Target, an AsnC family transcriptional regulator from Bacteroidota: MKLDQTDIKLLELLQEDATLNNKELSLHLHLSVAATHERVKKLKTNGYIIKTVALLDRYKIGLGLISFSQVFLKAHTFDVLQEFEKEVILLPEVMECYQIAGSYDFMLRIVTKDMDSYNIFLRHKLSLLPHVNTVHTYFALSEVKSVTAYPLE

Starting nanobody, numbered sequentially along its chain: ELQLVESGGGLVQAGGSLTVSCAASGRTLDDFDVGWSRQAPGKERELVAGISSDGKIYYADTVKGRFTISRDNAKNTLYLQMNSLKPEDTAMYYCAADERLNVFEIRFYWGQGTQVTVSG

Here is the predicted structure of the unmutated complex.
């Protein structure tokens, strides 16, 4: 199944506001409500739309600190990397984890309440991940841009 | 080059006591945040007790009141005194030291562990 221009417009609208119902979407697309419903169903069934979630204001829920940690492991064998990966995905403070092609092994985006909470997370969780040698952490001073909408064409 | 070697593990009956030790060499422990972690079979490793370099002490809720962590800087040795032991305390116990290299960078050191087995 391939995306046509109507599908692309539909996805653009839903990436900006997923609360739009089929009637509202149909007006933007110049389609019937039934045709719009069928297109949304196909996009979900085919896996283009994987889920719908609320985005929260992290300051209002008390998560004021974003940290980026470079992780260096003691070794780089497949087993060592896999063991680290299996454990790091279990940590709720770790929002993202990327294996890096470069001078360090993984980049983590970590969200905590504040610096004290980050230090607790470091000592109780991050330091206990298997095979970790060194962690090099950078703290975000501000969040200049954070978007979820992919550019479509 | 900090090296950590644990000792003093063994088999003990429930309700008993045991002290495990961690001898450090190559560098002095007083420059490090130090602590004990444990890992039971099939479970994640957990921090049990710690002493920061400024002397602040931490205990996990599961061991508070039963375990005592201490450091002897003259002997360069870290201790964990474990009282009122329970079968749930059965685990491999690891000595750990954290070196803060700068504001942004920390290095971790671990021993090979000593087994503590509590029979009921």
């Amino acid at each position: 199944m391939k995306l046509d221009q109507t599908d692309i417009k539909l996805l653009e609208l839903l990436q900006e506001d997923a609360t739009l119902n089929n009637k509202e979407l149909s007006l933007h697309l110049h389609l019937s409500v039934a045709a719009t419903h069928e297109r949304v169903k196909k996009l979900k069934t085919n896996g283009y739309i994987i889920k719908t979630v609320a985005l929260l204001d992290r300051y209002k829920i008390g998560l004021g600190l974003i940290s980026f940690s470079q992780v260096f492991l003691k070794a780089h064998t497949f087993d060592v990397l896999q063991e680290f990966e299996k454990e790091v995905i279990l940590l709720p403070e770790v929002m993202e984890c990327y294996q890096i092609a470069g001078s360090y092994d993984f980049m983590l985006r970590i969200v905590t309440k504040d610096m004290d909470s980050y230090n607790i997370f470091l000592r109780h969780k991050l330091s206990l991940l298997p095979h970790v040698n060194t962690v090099h952490t950078y703290f975000a001073l501000s969040e200049v841009k954070s978007v979820t909408a992919y550019p479509l064409e | 080059e900090l090296q950590l070697v644990e000792s003093g593990g063994g088999l003990v009956q429930a309700g008993g006591s045991l002290t495990v030790s961690c001898a450090a060499s190559g560098r002095t422990l007083d420059d490090f945040d130090v602590g004990w972690s444990r890992q039971a079979p099939g479970k994640e490793r957990e921090l049990v007790a710690g002493i920061s370099s400024d002397g602040k002490i931490y205990y996990a809720d599961t061991v508070k009141g039963r375990f005592t962590i201490s450091r002897d800087n003259a002997k360069n040795t870290l201790y964990l005194q474990m009282n009122s032991l329970k079968p749930e305390d059965t685990a491999m116990y690891y000595c750990a030291a954290d070196e803060r290299l700068n504001v942004f960078e920390i290095r971790f050191y671990w021993g090979q562990g000593t087994q503590v087995t509590v029979s009921g």

All structures and binding outcomes described here are computational predictions, not measurements.

## Trial 1: position 105

E105->I replaces a glutamate in the binder's CDR3 loop. Its original contacts are unknown because the starting design cannot be placed reliably on the target. The replacement is predicted to strengthen binding and becomes the baseline. A defined complex emerges, with binder I105 against target H136, suggesting that a nonpolar side chain suits this spot on the target strand better than a carboxylate does.

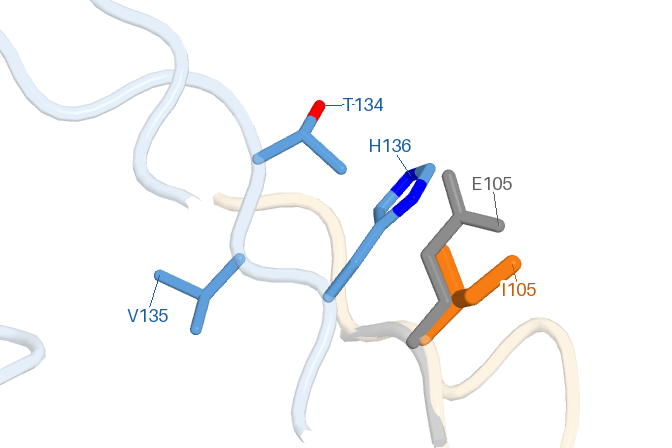
E105->I near target T134, V135 and H136, with the old side chain gray, the new one orange and target residues blue. The close-ups each come from a single predicted structure, whose polar contacts are dashed; the text follows the consensus of the predictions, so the two can differ.

## Trial 2: positions 105, 106 and 108

I105->T + I106->T + F108->T alters the binder's CDR3. I105 touches target H136, I106 touches target L122, and F108 lies against target S127, V132, N133 and V135. The backbones of I106 and F108 also hydrogen-bond to those of target V135 and N133, respectively. The calculation strongly disfavors the combination, and no reliable complex remains. Threonine is well suited to strands, so lost nonpolar surface is a likelier cause than backbone preference.

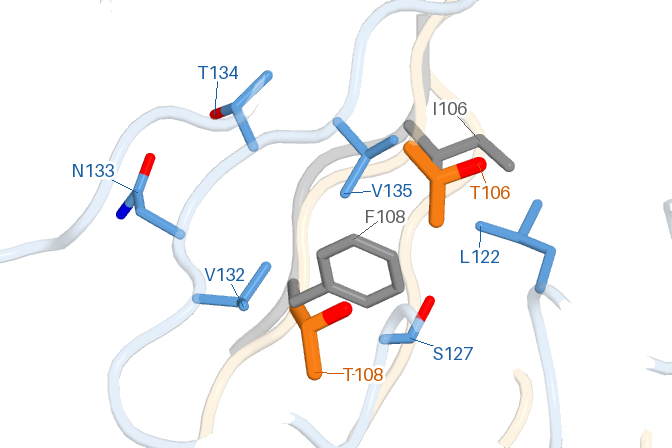
F108->T and I106->T beside target L122, S127, V132, N133 and V135.

## Trial 3: positions 105 and 107

I105->N + R107->L replaces the isoleucine resting on target H136 and an arginine that only grazes target N133 and T134. Binding is predicted to weaken greatly. The binder has no dependable placement, plausibly because polar asparagine forfeits the packing at position 105, although the leucine may contribute.

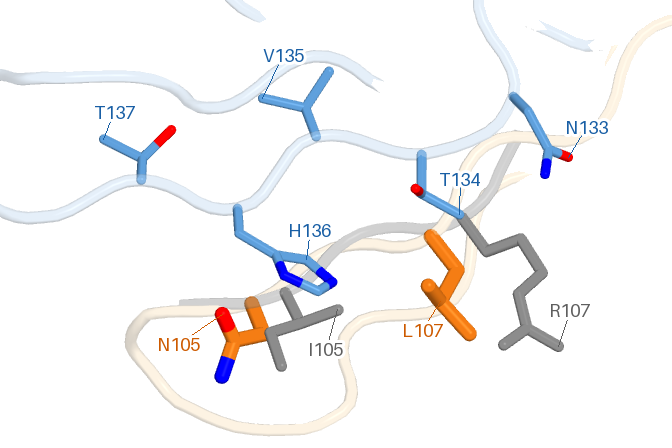
I105->N and R107->L along target N133 to T137.

## Trial 4: position 58

Y58->E changes a CDR2 tyrosine that leans on H124 in a target helix. The replacement is disfavored by the calculation, and the binding geometry becomes uncertain. This baseline may rely on the aromatic contact to hold its orientation, which need not mean that glutamate is incompatible with the site.

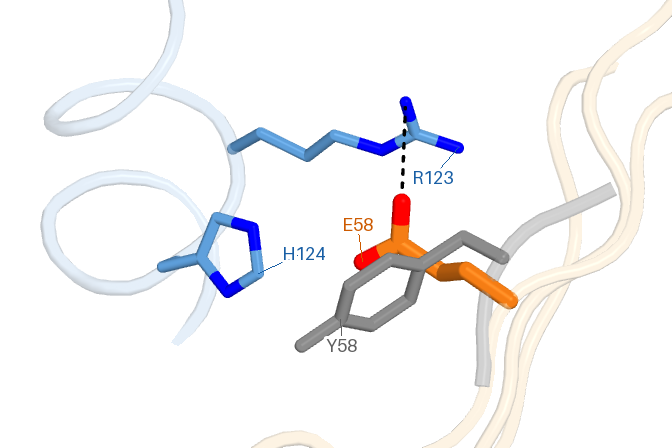
Y58->E near target R123 and H124.

## Trial 5: position 108

F108->N exchanges the ring that covers target S127, V132, N133 and V135 for a small amide. This is predicted to weaken binding severely, leaving no trustworthy arrangement of the chains. Asparagine could still make the backbone hydrogen bond to target N133, so the result points to a need for nonpolar side-chain packing.

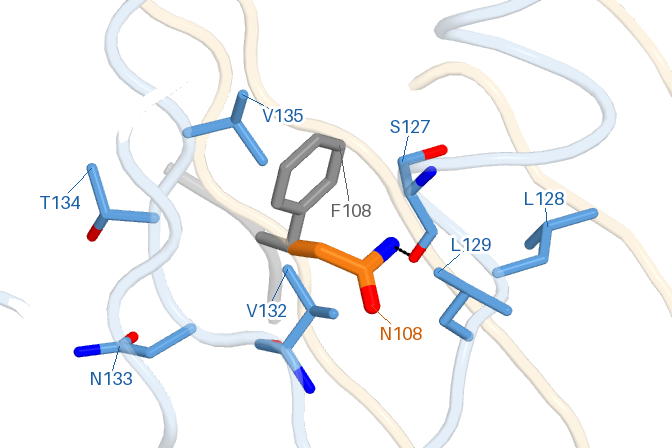
F108->N amid target S127, L128, V132, N133 and V135.

## Trial 6: positions 58 and 107

Y58->D + R107->P removes the tyrosine on target H124 and the arginine skimming target N133 and T134. The pair is heavily disfavored, and the calculation yields no reliable contacts. Proline may distort the CDR3 backbone where it pairs with the target strand, compounding the loss of the tyrosine.

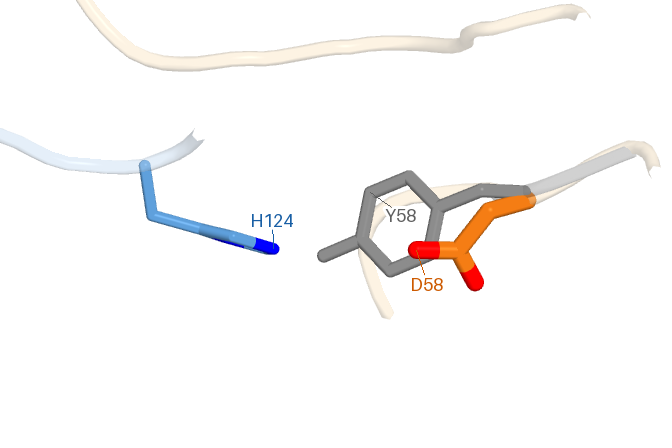
Y58->D near target H124, with the variant superimposed on the baseline's pose.

## Trial 7: positions 105 and 106

I105->Y + I106->Y puts aromatic rings in place of the isoleucines touching target H136 and L122. The prediction is for weaker binding, without a well-defined complex. One or both sites may prefer a compact, branched side chain to a bulky phenol.

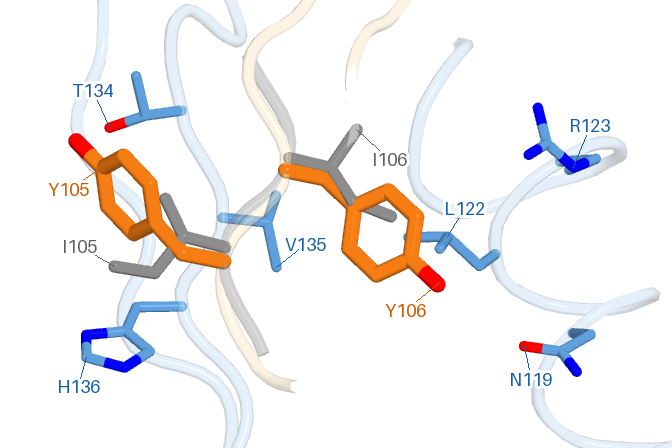
I105->Y and I106->Y among target N119, L122, R123, V135 and H136.

## Trial 8: position 100

R100->T removes a CDR3 positive charge that sits close to the likewise positive target R123. The calculation disfavors it by a wide margin, and the binder can no longer be positioned with confidence. The contacts do not explain this, since relieving repulsion would be expected to help.

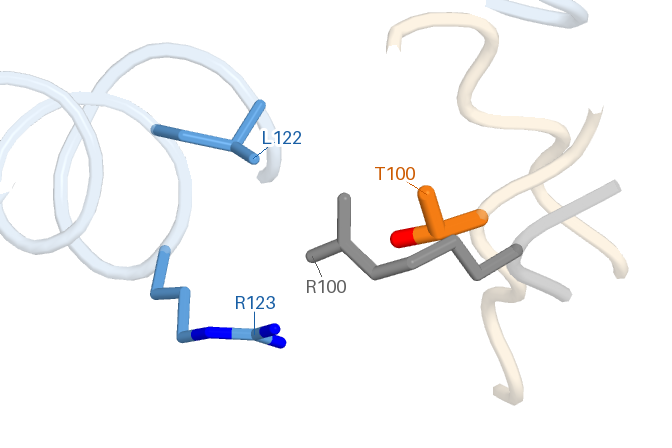
R100->T beside target L122 and R123.

## Trial 9: positions 104, 106 and 108

F104->I + I106->N + F108->K changes alternating CDR3 residues. Binder F104 meets target F139 and shares a backbone hydrogen bond with target T137, while binder I106 and F108 cover target L122 and the patch around target V132. Predicted binding weakens sharply, with no settled placement. Putting an amide and a charge against partly nonpolar surface is probably costly, but the individual effects are not separated.

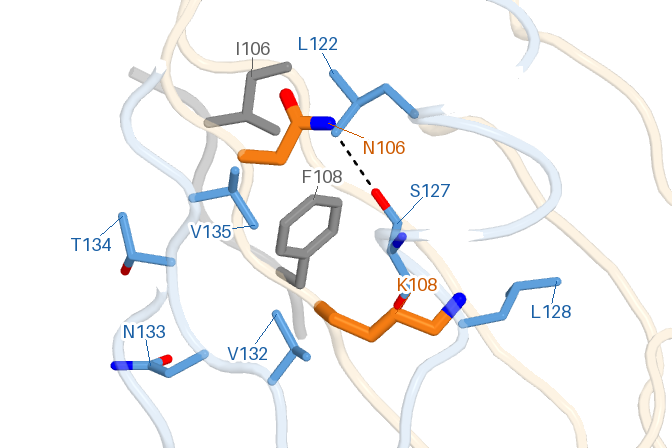
F108->K and I106->N facing target L122, S127, V132, N133 and V135.

## Trial 10: positions 104 and 108

F104->R + F108->W replaces the phenylalanines lying on target F139 and between target S127 and V135. This variant is strongly disfavored by the calculation and lacks a credible interface. Arginine may be a poor partner for the target's aromatic ring, tryptophan may be too large for its site, or both.

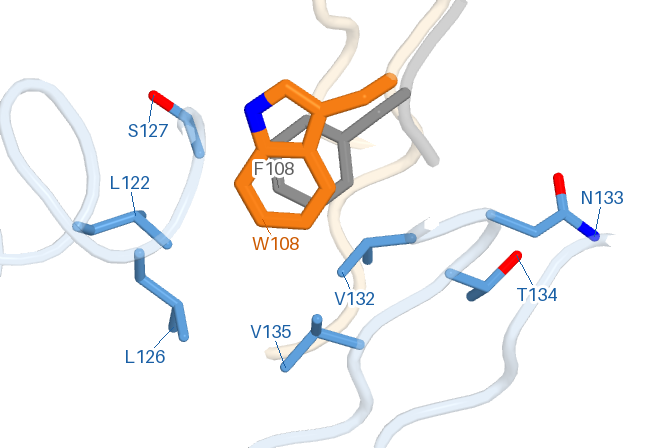
F108->W surrounded by target L122, L126, S127, V132 and V135.

## Trial 11: positions 100 and 104

R100->W + F104->H changes the arginine near target R123 and the phenylalanine that engages target T137 and F139. Predicted binding is essentially unchanged, so the baseline still carries only E105->I.

Binder W100 rests on target L122. Binder H104 keeps the backbone pairing with target T137, adds a hydrogen bond to that residue's backbone, and lies against target Y138. Elsewhere, binder R45 and I106 gain packing with target L128 and V135, respectively. These gains may merely offset what the old side chains provide, including the contact with target F139.

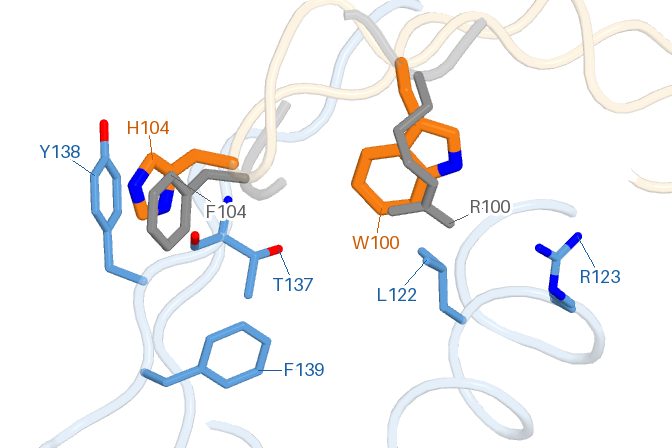
R100->W and F104->H with target L122, R123, T137, Y138 and F139.

## Trial 12: position 108

F108->L substitutes a smaller nonpolar side chain for the ring on target S127, V132, N133 and V135. The replacement is predicted to weaken binding, though less than asparagine does. No secure placement results. Hydrophobicity alone appears insufficient, and the branched leucine may lack the reach or shape for this patch.

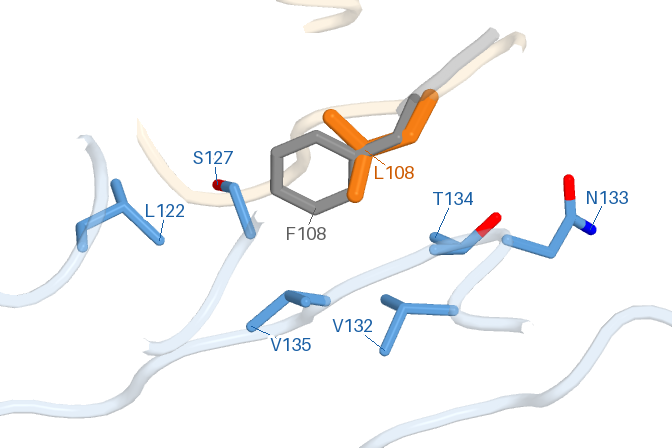
F108->L near target L122, S127, V132, N133 and V135.

## Trial 13: positions 98 and 108

D98->W + F108->M replaces a CDR3 aspartate with no persistent target contact and the phenylalanine spanning target S127, V132, N133 and V135. The calculation strongly favors the pair, and both replacements join E105->I in the baseline.

Binder W98 packs against target R123 and hydrogen-bonds to target S127. Binder M108 retains the packing with target S127, V132 and N133 and the backbone bond to N133, but no longer reaches V135. In the framework, binder R45 now meets target L128, and binder E44 is no longer close to the like-charged target E87. Tryptophan plausibly anchors the binder on the helix while flexible methionine adapts nearby, although neither replacement is tested alone.

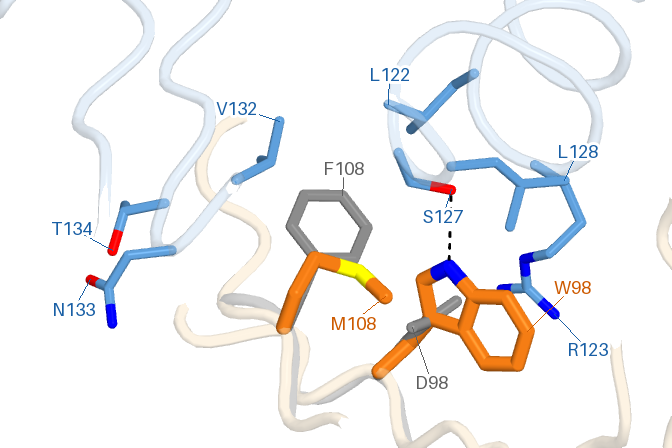
D98->W and F108->M with target R123, S127, L128, V132 and N133.

## Trial 14: positions 58, 107 and 108

Y58->K + R107->L + M108->N affects, in turn, the contact with target H124, a glancing approach to target N133 and T134, and the packing around target V132. Much weaker binding is predicted, and the interface is unresolved. The earlier result for asparagine at binder position 108 makes it a likely contributor, and lysine may also be unwelcome near target R123.

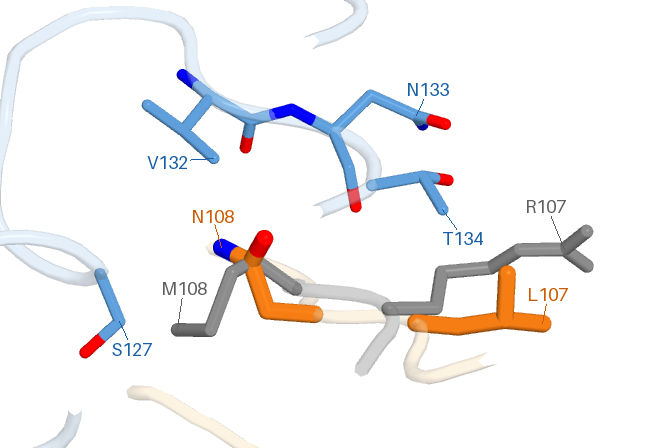
M108->N and R107->L near target S127, V132, N133 and T134, with the variant overlaid on the baseline's pose.

## Trial 15: position 98

W98->K removes the indole that lies against target R123 and hydrogen-bonds to target S127. The replacement is predicted to weaken binding greatly, and no dependable complex forms in the model. Lysine lacks the broad ring face and brings a positive charge toward the target arginine, either of which could account for the loss.

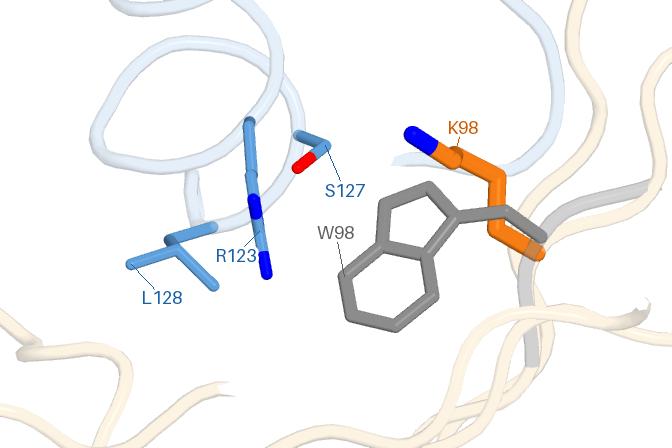
W98->K beside target R123, S127 and L128.

## Trial 16: positions 58, 107 and 108

Y58->N + R107->N + M108->T introduces small polar residues where the binder touches target H124, brushes target T134, and covers target S127, V132 and N133. The set is heavily disfavored by the calculation, with no assignable contacts. Lost packing at binder positions 58 and 108 is a reasonable explanation, given the earlier single replacements there.

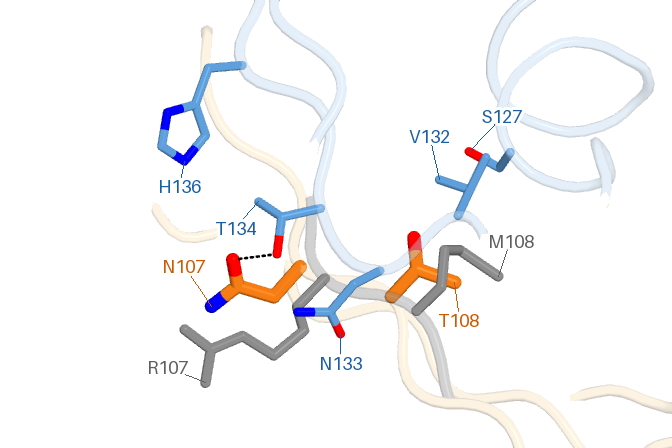
M108->T and R107->N near target S127, V132, N133, T134 and H136.

## Trial 17: positions 34, 58 and 106

V34->L + Y58->E + I106->V changes a CDR1 valine without lasting target contact, the tyrosine on target H124, and the isoleucine that touches target L122 and pairs with target V135. Together they are predicted to strengthen binding, and all are carried forward.

Binder E58 hydrogen-bonds to target H124, and binder V106 preserves the isoleucine's packing and backbone bond. Binder L34 makes no consistent target contact, and binder R45 loses its contact with target L128. Y58->E is disfavored alone in trial 4, so its effect may depend on context: an interface supported by binder W98 and M108 might let glutamate find its partner. Alternatively, the accompanying replacements may outweigh a remaining cost.

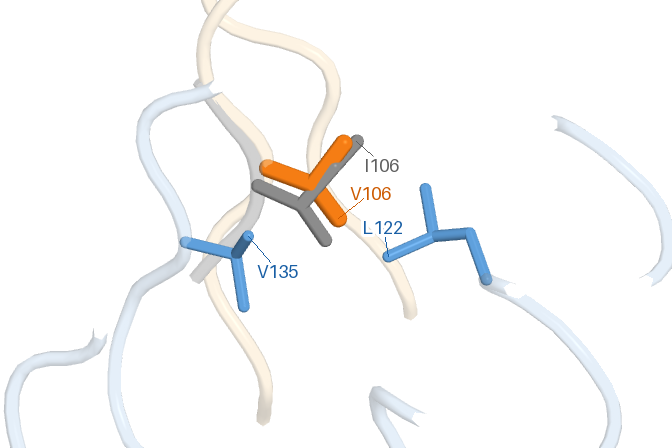
I106->V against target L122 and V135.

## Final design and target preferences

The best design comes from trial 17 and carries V34->L + Y58->E + D98->W + E105->I + I106->V + F108->M. The calculation favors it greatly over the start, although confidence in its modelled interface is moderate.

Final sequence: ELQLVESGGGLVQAGGSLTVSCAASGRTLDDFDLGWSRQAPGKERELVAGISSDGKIEYADTVKGRFTISRDNAKNTLYLQMNSLKPEDTAMYYCAAWERLNVFIVRMYWGQGTQVTVSG

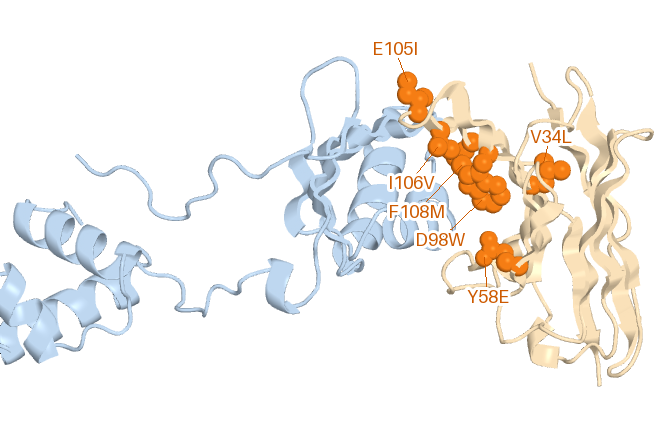
The final complex, with the target pale blue, the binder pale orange and side chains that differ from the start as orange spheres.

The predictions favor a binder whose CDR3 pairs with the target strand, joining the backbones of binder positions 104, 106 and 108 to target T137, V135 and N133. The preferred side chains are a ring at 104 near target F139, isoleucine at 105 on target H136, and valine or isoleucine at 106 on target L122. Position 108 calls for a sizeable nonpolar residue, with methionine favored in combination with tryptophan at 98.

On the adjoining helical surface, binder W98 engages target R123 and S127, and binder D33 forms a salt bridge with target R123. Binder position 58 meets target H124 through tyrosine packing or, in the final background, a glutamate hydrogen bond. The binder's framework adds L47 against target R123 and H124, and W110 against target L128. Like binder D33, these two are never varied.

The predictions argue against small polar residues at the CDR3 packing sites, leucine at 108 and lysine at 98. Combinations containing larger rings at 105, 106 or 108, or proline at 107, are also disfavored. Apparent charge conflicts deserve caution: the final model has binder E44 near target E87 and binder R100 near target R123, yet R100->T is predicted to weaken binding greatly in the baseline where it is tried.